# Single edits to a minibinder against the RNA polymerase alpha chain C-terminal domain

Target, the C-terminal domain of the Paenibacillus RNA polymerase alpha chain: MSLSTRDTLPLMSYIDIDRSLYPKSIHTLRLRTTRNPKSISRILNSLHDSNYVTIGDLMKASLTELLCLRNFGVTGQTIVIELLEAHAKSRV

Starting design, a 94-residue minibinder: SRRERRKLRRAIRRLRRLMRRGRALMRKLLREGKTPAGERSLRRLGRDVQRAQEVAAEIAQRWKSRNRDARRAAREAVAYHRAYRRALEAWEAQ

Folding the sequences together gives this model.
């Protein structure tokens, strides 16, 4: 695997999510996805169990940090980016 | 294989050296506060954290699923990155 330069940066440095969402539960992210709900639940539960309980907790982490979690890999990174981008403001 | 185990051991040792140096830099950074010395320590810490992230990601991607030592090193890296964020928040609050 080849790391992108931004993979070591906090997600908030390149994904623009309204700060009003940061206090909300990580599970709020499932509201704008059409992926298999079972797969989404596995990813979100894994993040929650690792103390990423709010969207803000997740936004302060980096993709490389998440890769170190026990049951989290490249597929999880892809899903996290997709979930966050569905809520991002930079669609103009 | 024997080559892969040797590569893993070297990666874990490198990660642990970086984290030890980084924790020392976290303490130094907080002692120095918002001064030119503190800003220099912050830059050094940032570079070490980035290097540690890269090594930890390699360990996690290549070996975590099938090697207990790799999983342990990955857990240590998660704890280290959380410590870094706490130190940065504390320093910024000054």
């Amino acid at each position: 695997m080849s790391l992108s330069t931004r993979d070591t940066l906090p997600l908030m440095s390149y994904i623009d999510i309204d700060r009003s969402l940061y206090p909300k539960s990580i599970h709020t992210l499932r509201l704008r996805t059409t992926r298999n709900p079972k797969s989404i639940s596995r990813i979100l539960n894994s993040l929650h169990d690792s103390n990423y309980v709010t969207i803000g907790d997740l936004m302060k982490a980096s993709l490389t940090e998440l890769l170190c979690l026990r049951n989290f890999g490249v597929t999880g990174q892809t899903i996290v980016i997709e979930l966050l981008e569905a809520h991002a403001k930079s669609r103009v | 294989s024997r080559r892969e185990r040797r590569k893993l051991r070297r990666a874990i040792r490198r990660l642990r050296r970086l984290m030890r140096r980084g924790r020392a830099l976290m303490r130094k950074l907080l002692r120095e506060g918002k001064t030119p010395a503190g800003e220099r320590s912050l830059r050094r810490l940032g570079r070490d954290v980035q290097r540690a992230q890269e090594v930890a990601a390699e360990i996690a991607q290549r070996w975590k699923s099938r090697n207990r030592d790799a999983r342990r090193a990955a857990r240590e890296a998660v704890a280290y990155h959380r410590a870094y964020r706490r130190a940065l928040e504390a320093w910024e609050a000054q």

The site centered on a target helix bearing T64, E65, L67 and C68, with S62, L69 and F72 in the flanking loops. It extended to target S50 and K60, and to M1, L3 and T8 near the start of the chain. The binder faced it with helix 2, helix 3 and the loop between them.

All structures below, and all gains, losses and ties in binding, were computed rather than measured. Each trial made one edit to the template, meaning the best design up to that point.

## Trial 1: Q61L

Put simply, Q61L was predicted to make the binder stick to the target more tightly. On helix 2, the glutamine had rested against target M1, whereas the leucine lay against target L67, and binder A60 lost its contact with target C68. The move toward the central target helix may have seated this position better. Q61L was carried forward.

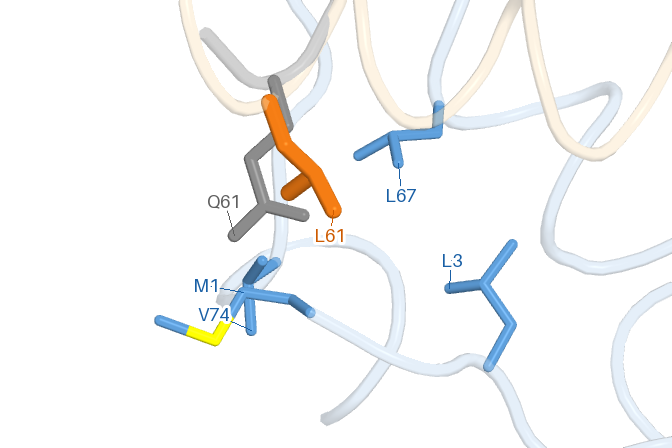
Q61L, with the old side chain in gray, the new one in orange, and target M1, L3, L67 and V74 in blue. In every panel, a dashed line is a polar contact in that particular model; the description keeps to bonds found in a majority of the models.

## Trial 2: R75Q

As far as predicted binding went, R75Q was beneficial. Neither side chain at this helix 3 position kept a steady contact with the target, although binder A60 regained target C68. Removing a charge from an arginine-rich helix may have helped indirectly, but the contacts did not establish a cause. R75Q joined the template.

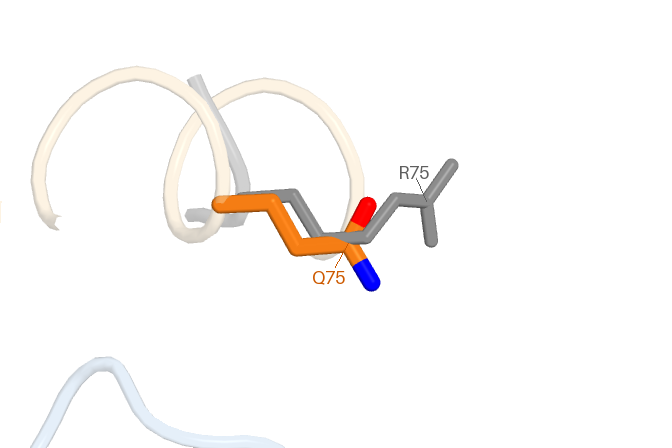
R75Q, with no target residue near enough to be drawn.

## Trial 3: E54K

Once E54K was made, the binder was expected to grip the target about as tightly as the template did. This charge reversal on helix 2 traded contact with target L3 for contact with target T8. Both partners are uncharged, which may explain the indifference. The template kept E54.

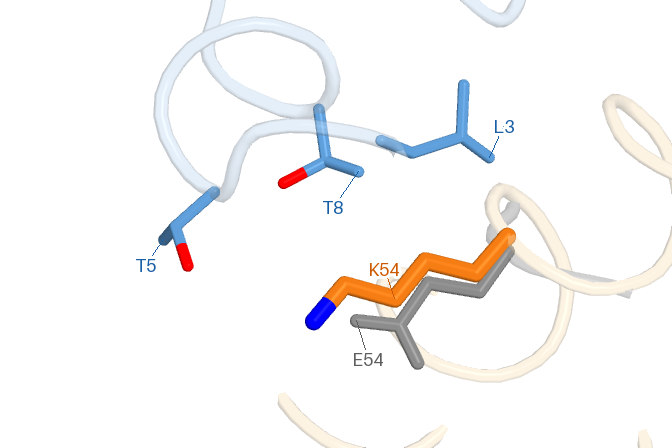
E54K beside target L3, T5 and T8.

## Trial 4: H81M

Our calculations indicated that H81M strongly favored complex formation. Histidine and methionine both lay against target E65 from helix 3, so the contact changes came elsewhere. Binder R82 gained a hydrogen bond to target Y52 and a salt bridge to target E65, while binder Q53 replaced binder A57 against target T64. The flexible, nonpolar methionine may have let the helices settle better than the rigid ring had. H81M was carried forward.

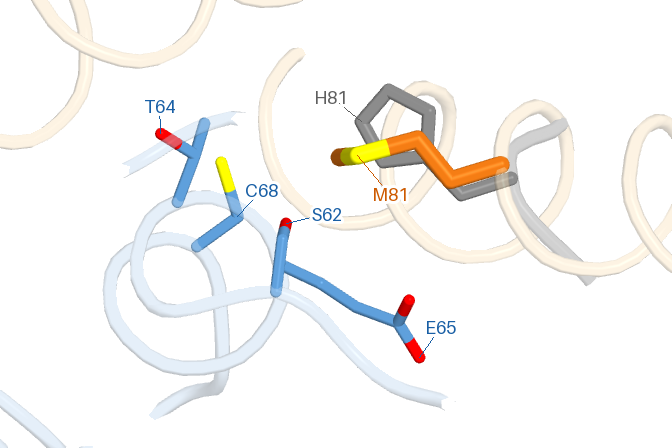
H81M with target S62, T64, E65 and C68.

## Trial 5: A56I

In short, A56I made the modelled binder stick far less tightly. The helix 2 alanine had only grazed target C68, and the isoleucine pressed against target T64. Binder K64 took over the contact with target C68 from binder A60, and binder R82 lost its bonds to target Y52 and E65. The branched side chain probably took up too much room and shifted the interface. The edit was dropped.

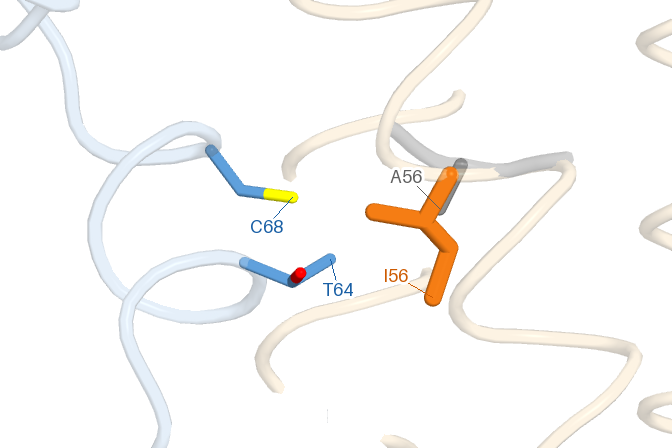
A56I next to target T64 and C68.

## Trial 6: E54Q

For computed binding to the target, E54Q was neutral. In this template the helix 2 glutamate had no lasting target contact, and the glutamine merely brushed target L3. Neither removing nor reversing the charge had mattered, suggesting a peripheral position. The template was unchanged.

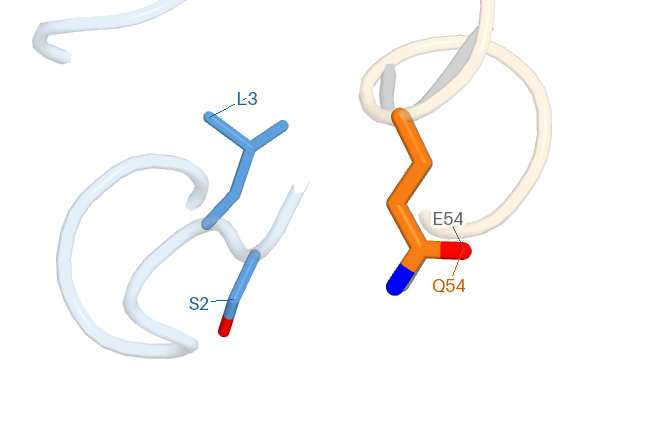
E54Q with target S2 and L3.

## Trial 7: Q50Y

With Q50Y in place, the predicted grip was about as tight as the template's. The helix 2 glutamine had both touched target T8 and hydrogen-bonded to it, while tyrosine kept only the packing. Either the bond was worth little or the ring made up for it. The edit was not kept.

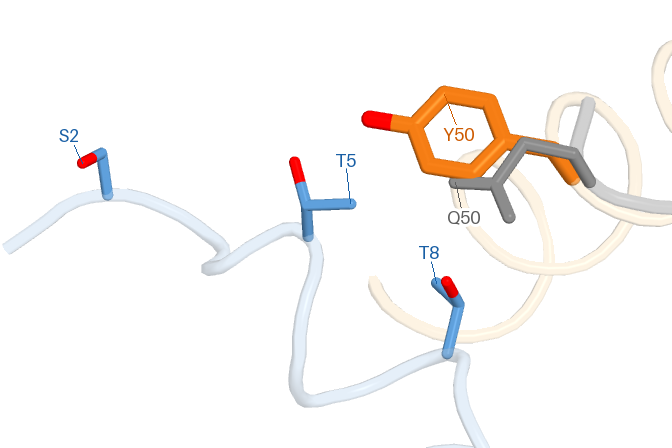
Q50Y near target S2, T5 and T8.

## Trial 8: A57H

Our calculations indicated that A57H was neutral toward complex formation. The helix 2 alanine had scarcely reached target T64 and L67, whereas histidine lay against target L3 and L67. Binder L61 picked up target M1, but binder Q53 lost its packing against target T64, so gains and losses may have cancelled. The template retained A57.

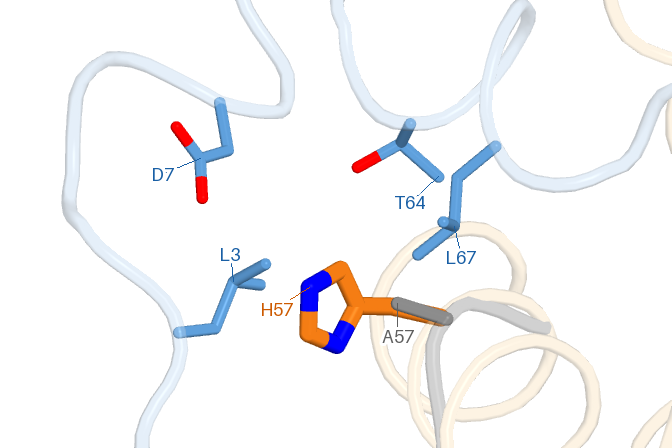
A57H among target L3, D7, T64 and L67.

## Trial 9: R82V

Put simply, R82V was predicted to leave the binder sticking much as before. From helix 3, the arginine had hydrogen-bonded to target Y52 and the backbone of target S50, and formed a salt bridge with target E65. Valine only skimmed that glutamate. The polar bonds may have barely repaid the cost of ordering the arginine and stripping away its water. The edit was not adopted.

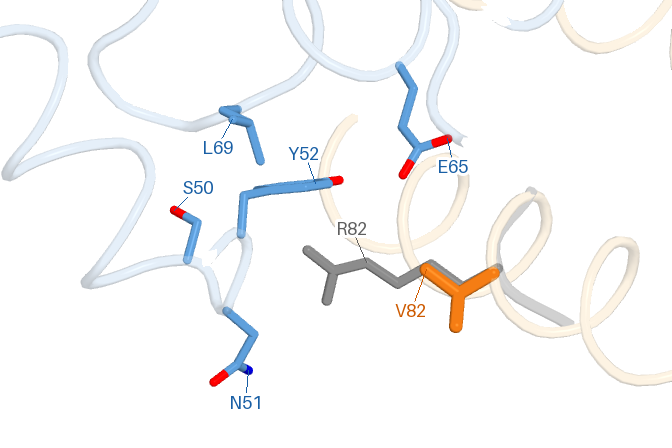
R82V with target S50, N51, Y52, E65 and L69.

## Trial 10: Q50L

As far as modelled binding went, Q50L was neutral. Like tyrosine, leucine stayed against target T8 without the hydrogen bond, and binder L61 gained contact with target M1. Together the two variants suggested that packing was enough at this spot on helix 2. The template kept Q50.

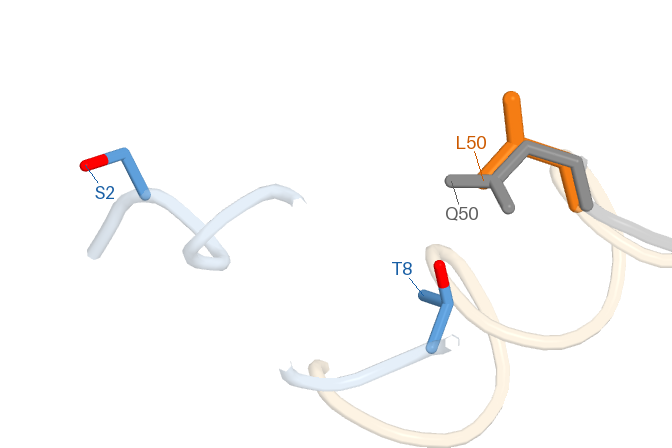
Q50L beside target S2 and T8.

## Trial 11: A74Y

Once A74Y was made, the binder was expected to grip far more loosely than the template did. The helix 3 alanine had sat directly against target C68. With tyrosine, the binder could not be placed reliably on the target, so there were no new contacts to interpret. A plausible reading was that the ring could not fit where a methyl group had. The edit was discarded.

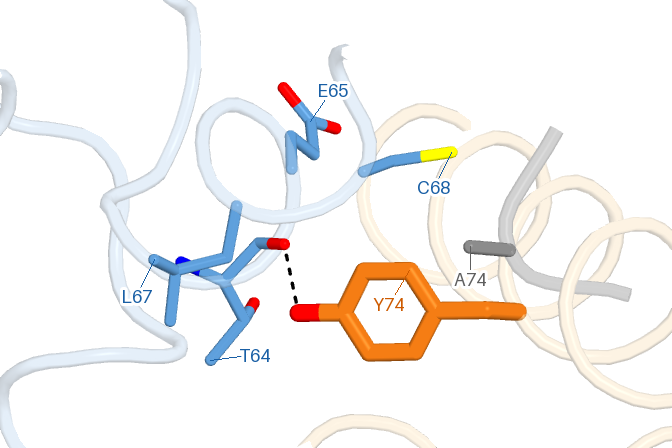
A74Y with target T64, E65, L67 and C68.

## Trial 12: K64F

Our calculations indicated that K64F strongly disfavored complex formation. From the binder's loop, the lysine had hydrogen-bonded to the backbone of target L67, L69 and F72. Phenylalanine lay against target C68 and R70 instead. Elsewhere, binder R82 lost its bond to target Y52, binder Q53 swapped packing for a hydrogen bond at target T64, and binder R71 no longer sat near the like charge of target R70.

An ammonium group suits the exposed backbone carbonyls at the end of a helix, and a phenyl ring cannot replace those bonds. Their loss was the likeliest cause, and the template kept K64.

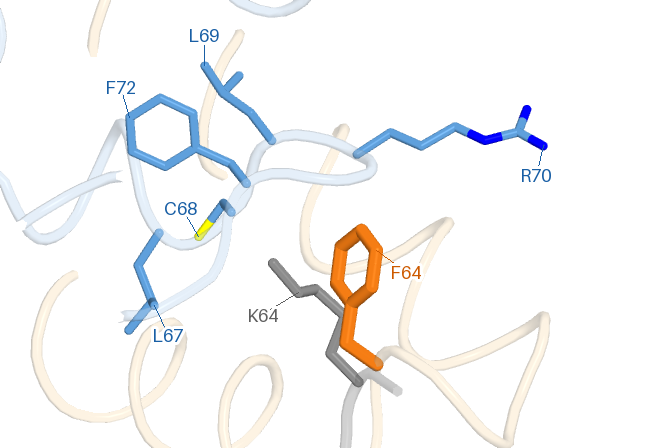
K64F near target L67, C68, L69, R70 and F72.

## Trial 13: R85Y

In plain terms, R85Y made the modelled binder stick less tightly. The helix 3 arginine had lain along target K60, hydrogen-bonded to its backbone and formed a salt bridge with target E65. Tyrosine gave these up for contact with target P10. A new salt bridge from binder E89 to target K60 apparently did not compensate. The edit was dropped.

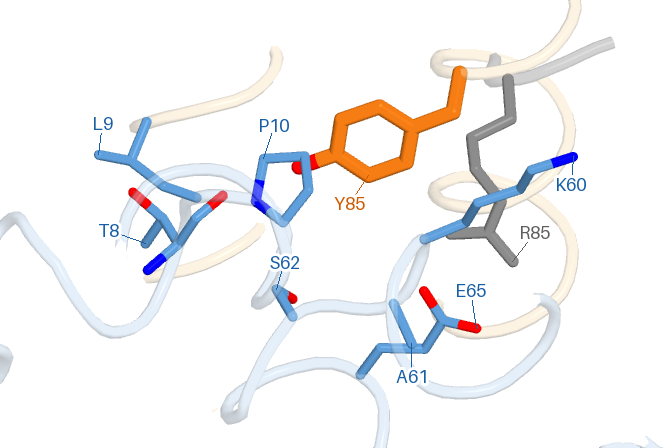
R85Y with target T8, L9, P10, K60, A61, S62 and E65.

## Trial 14: A57I

For predicted binding to the target, A57I was detrimental. Isoleucine reached from helix 2 to target L3, T64 and L67, making fuller contact than alanine had, but binder A60 lost target L67. Since histidine had been tolerated, size alone was a poor explanation. Branching close to the backbone may have crowded the neighboring packing. The template kept A57.

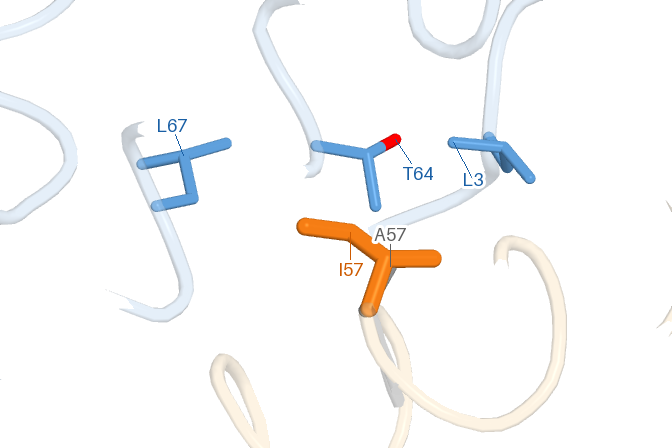
A57I beside target L3, T64 and L67.

## Trial 15: A60K

After A60K, the computed grip was about as tight as the template's. The helix 2 alanine had touched target L67 and C68. The new lysine kept the first contact and hydrogen-bonded to the backbone of target L67, L69 and F72, while binder K64 lost those same bonds. The site seemed to hold one ammonium group, supplied from either position. The edit was not carried forward.

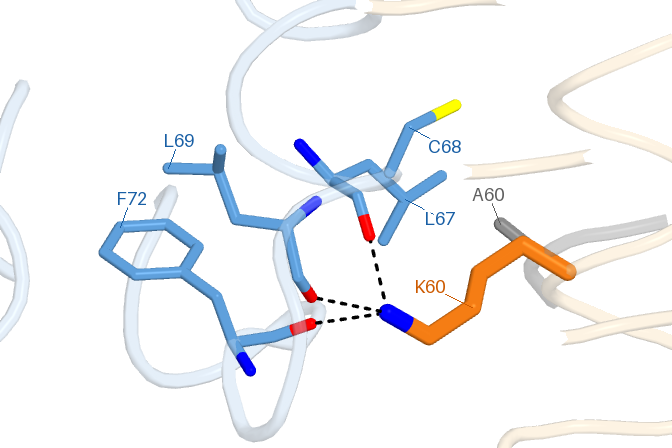
A60K with target L67, C68, L69 and F72.

## Trial 16: L61I

Our calculations indicated that L61I neither favored nor disfavored complex formation. Both isomers rested against target L67 from helix 2, so this contact appeared insensitive to where the side chain branched. Leucine stayed in the template.

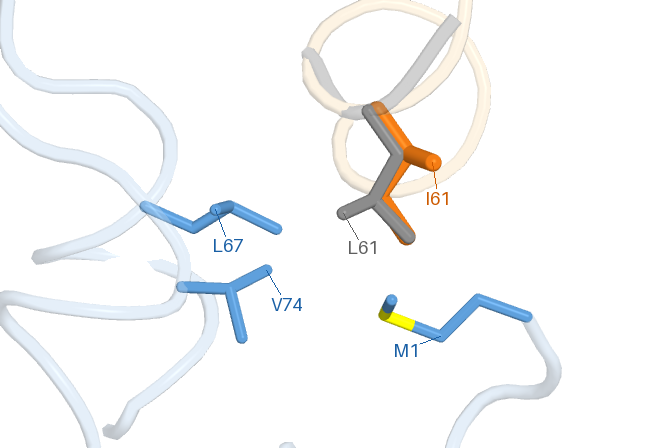
L61I near target M1, L67 and V74.

## Trial 17: R85D

Put simply, R85D was predicted to make the binder stick less tightly. Aspartate lost the arginine's contacts with target K60 and put a negative charge near target E65, where there had been a salt bridge. Binder E89 again paired with target K60, and binder L61 reached target M1. Because uncharged tyrosine had also fared worse, losing the arginine's interactions was the likely shared cause, with repulsion possibly contributing here. The template retained R85.

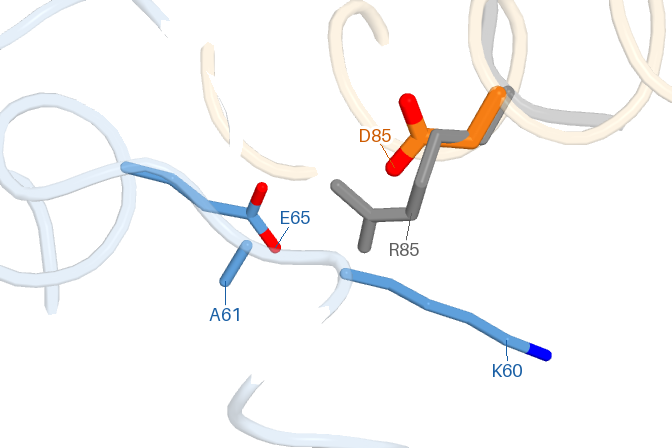
R85D next to target K60, A61 and E65.

## Trial 18: L61R

As far as computed binding went, L61R was neutral. Arginine only brushed target S2 and L67, in place of leucine's fuller contact with the latter. Leucine, isoleucine and arginine thus performed alike on this part of helix 2, so nonpolar packing did not fully explain the earlier gain over glutamine. The edit was not kept.

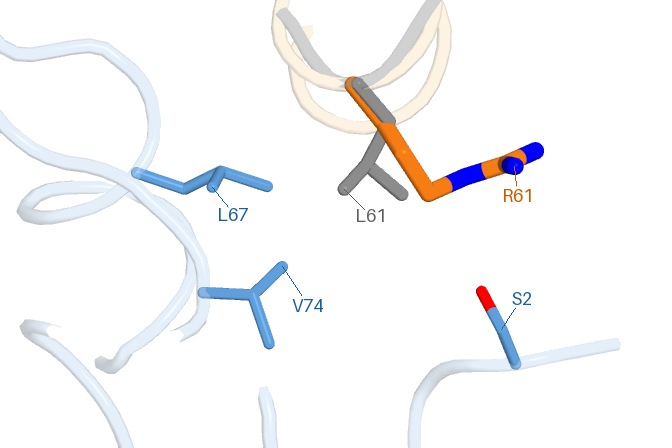
L61R with target S2, L67 and V74.

## The design with Q61L, R75Q and H81M

The best design carried these three edits. It was predicted to bind far better than the starting design, and its interface was modelled with confidence.

Final sequence: SRRERRKLRRAIRRLRRLMRRGRALMRKLLREGKTPAGERSLRRLGRDVQRAQEVAAEIALRWKSRNRDARRAAQEAVAYMRAYRRALEAWEAQ

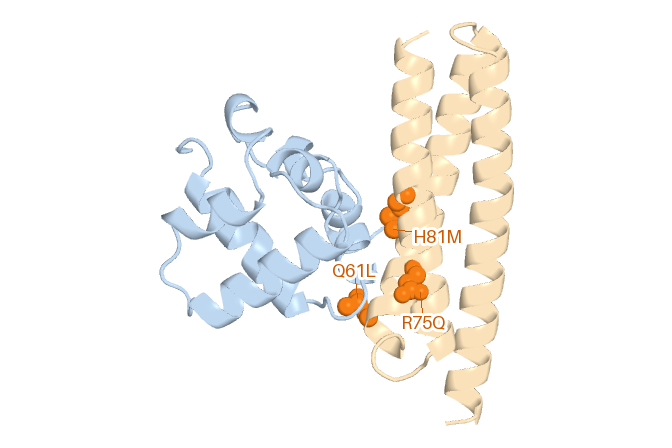
The whole final complex, with the target in pale blue, the binder in pale orange and the side chains that differ from the start as orange spheres.

## What this target wanted from a binder

The predictions favored two positively charged anchors on the binder. One was a lysine reaching the backbone of target L67, L69 and F72, supplied by binder position 64 or, about equally well, by position 60. The other was binder R85, which engaged target K60 and E65. An aromatic ring in place of binder K64 or R85, or an acid in place of R85, weakened predicted binding.

Along the central target helix, the predictions strongly favored methionine over histidine at binder position 81, against target E65. They also favored small side chains at binder positions 56 and 74, near target C68, where the bulkier replacements were very costly. Binder position 57 accepted alanine or histidine, but isoleucine was best avoided. Binder Q53 and V78 also lined the interface, though neither was tested.

Elsewhere on the binder, the predictions preferred glutamine to arginine at position 75, and leucine to glutamine at position 61, where isoleucine and arginine served about as well as leucine. Binder positions 50, 54 and 82 tolerated every replacement tried, even where a hydrogen bond or salt bridge was lost, so a modelled contact alone did not show that a residue was needed.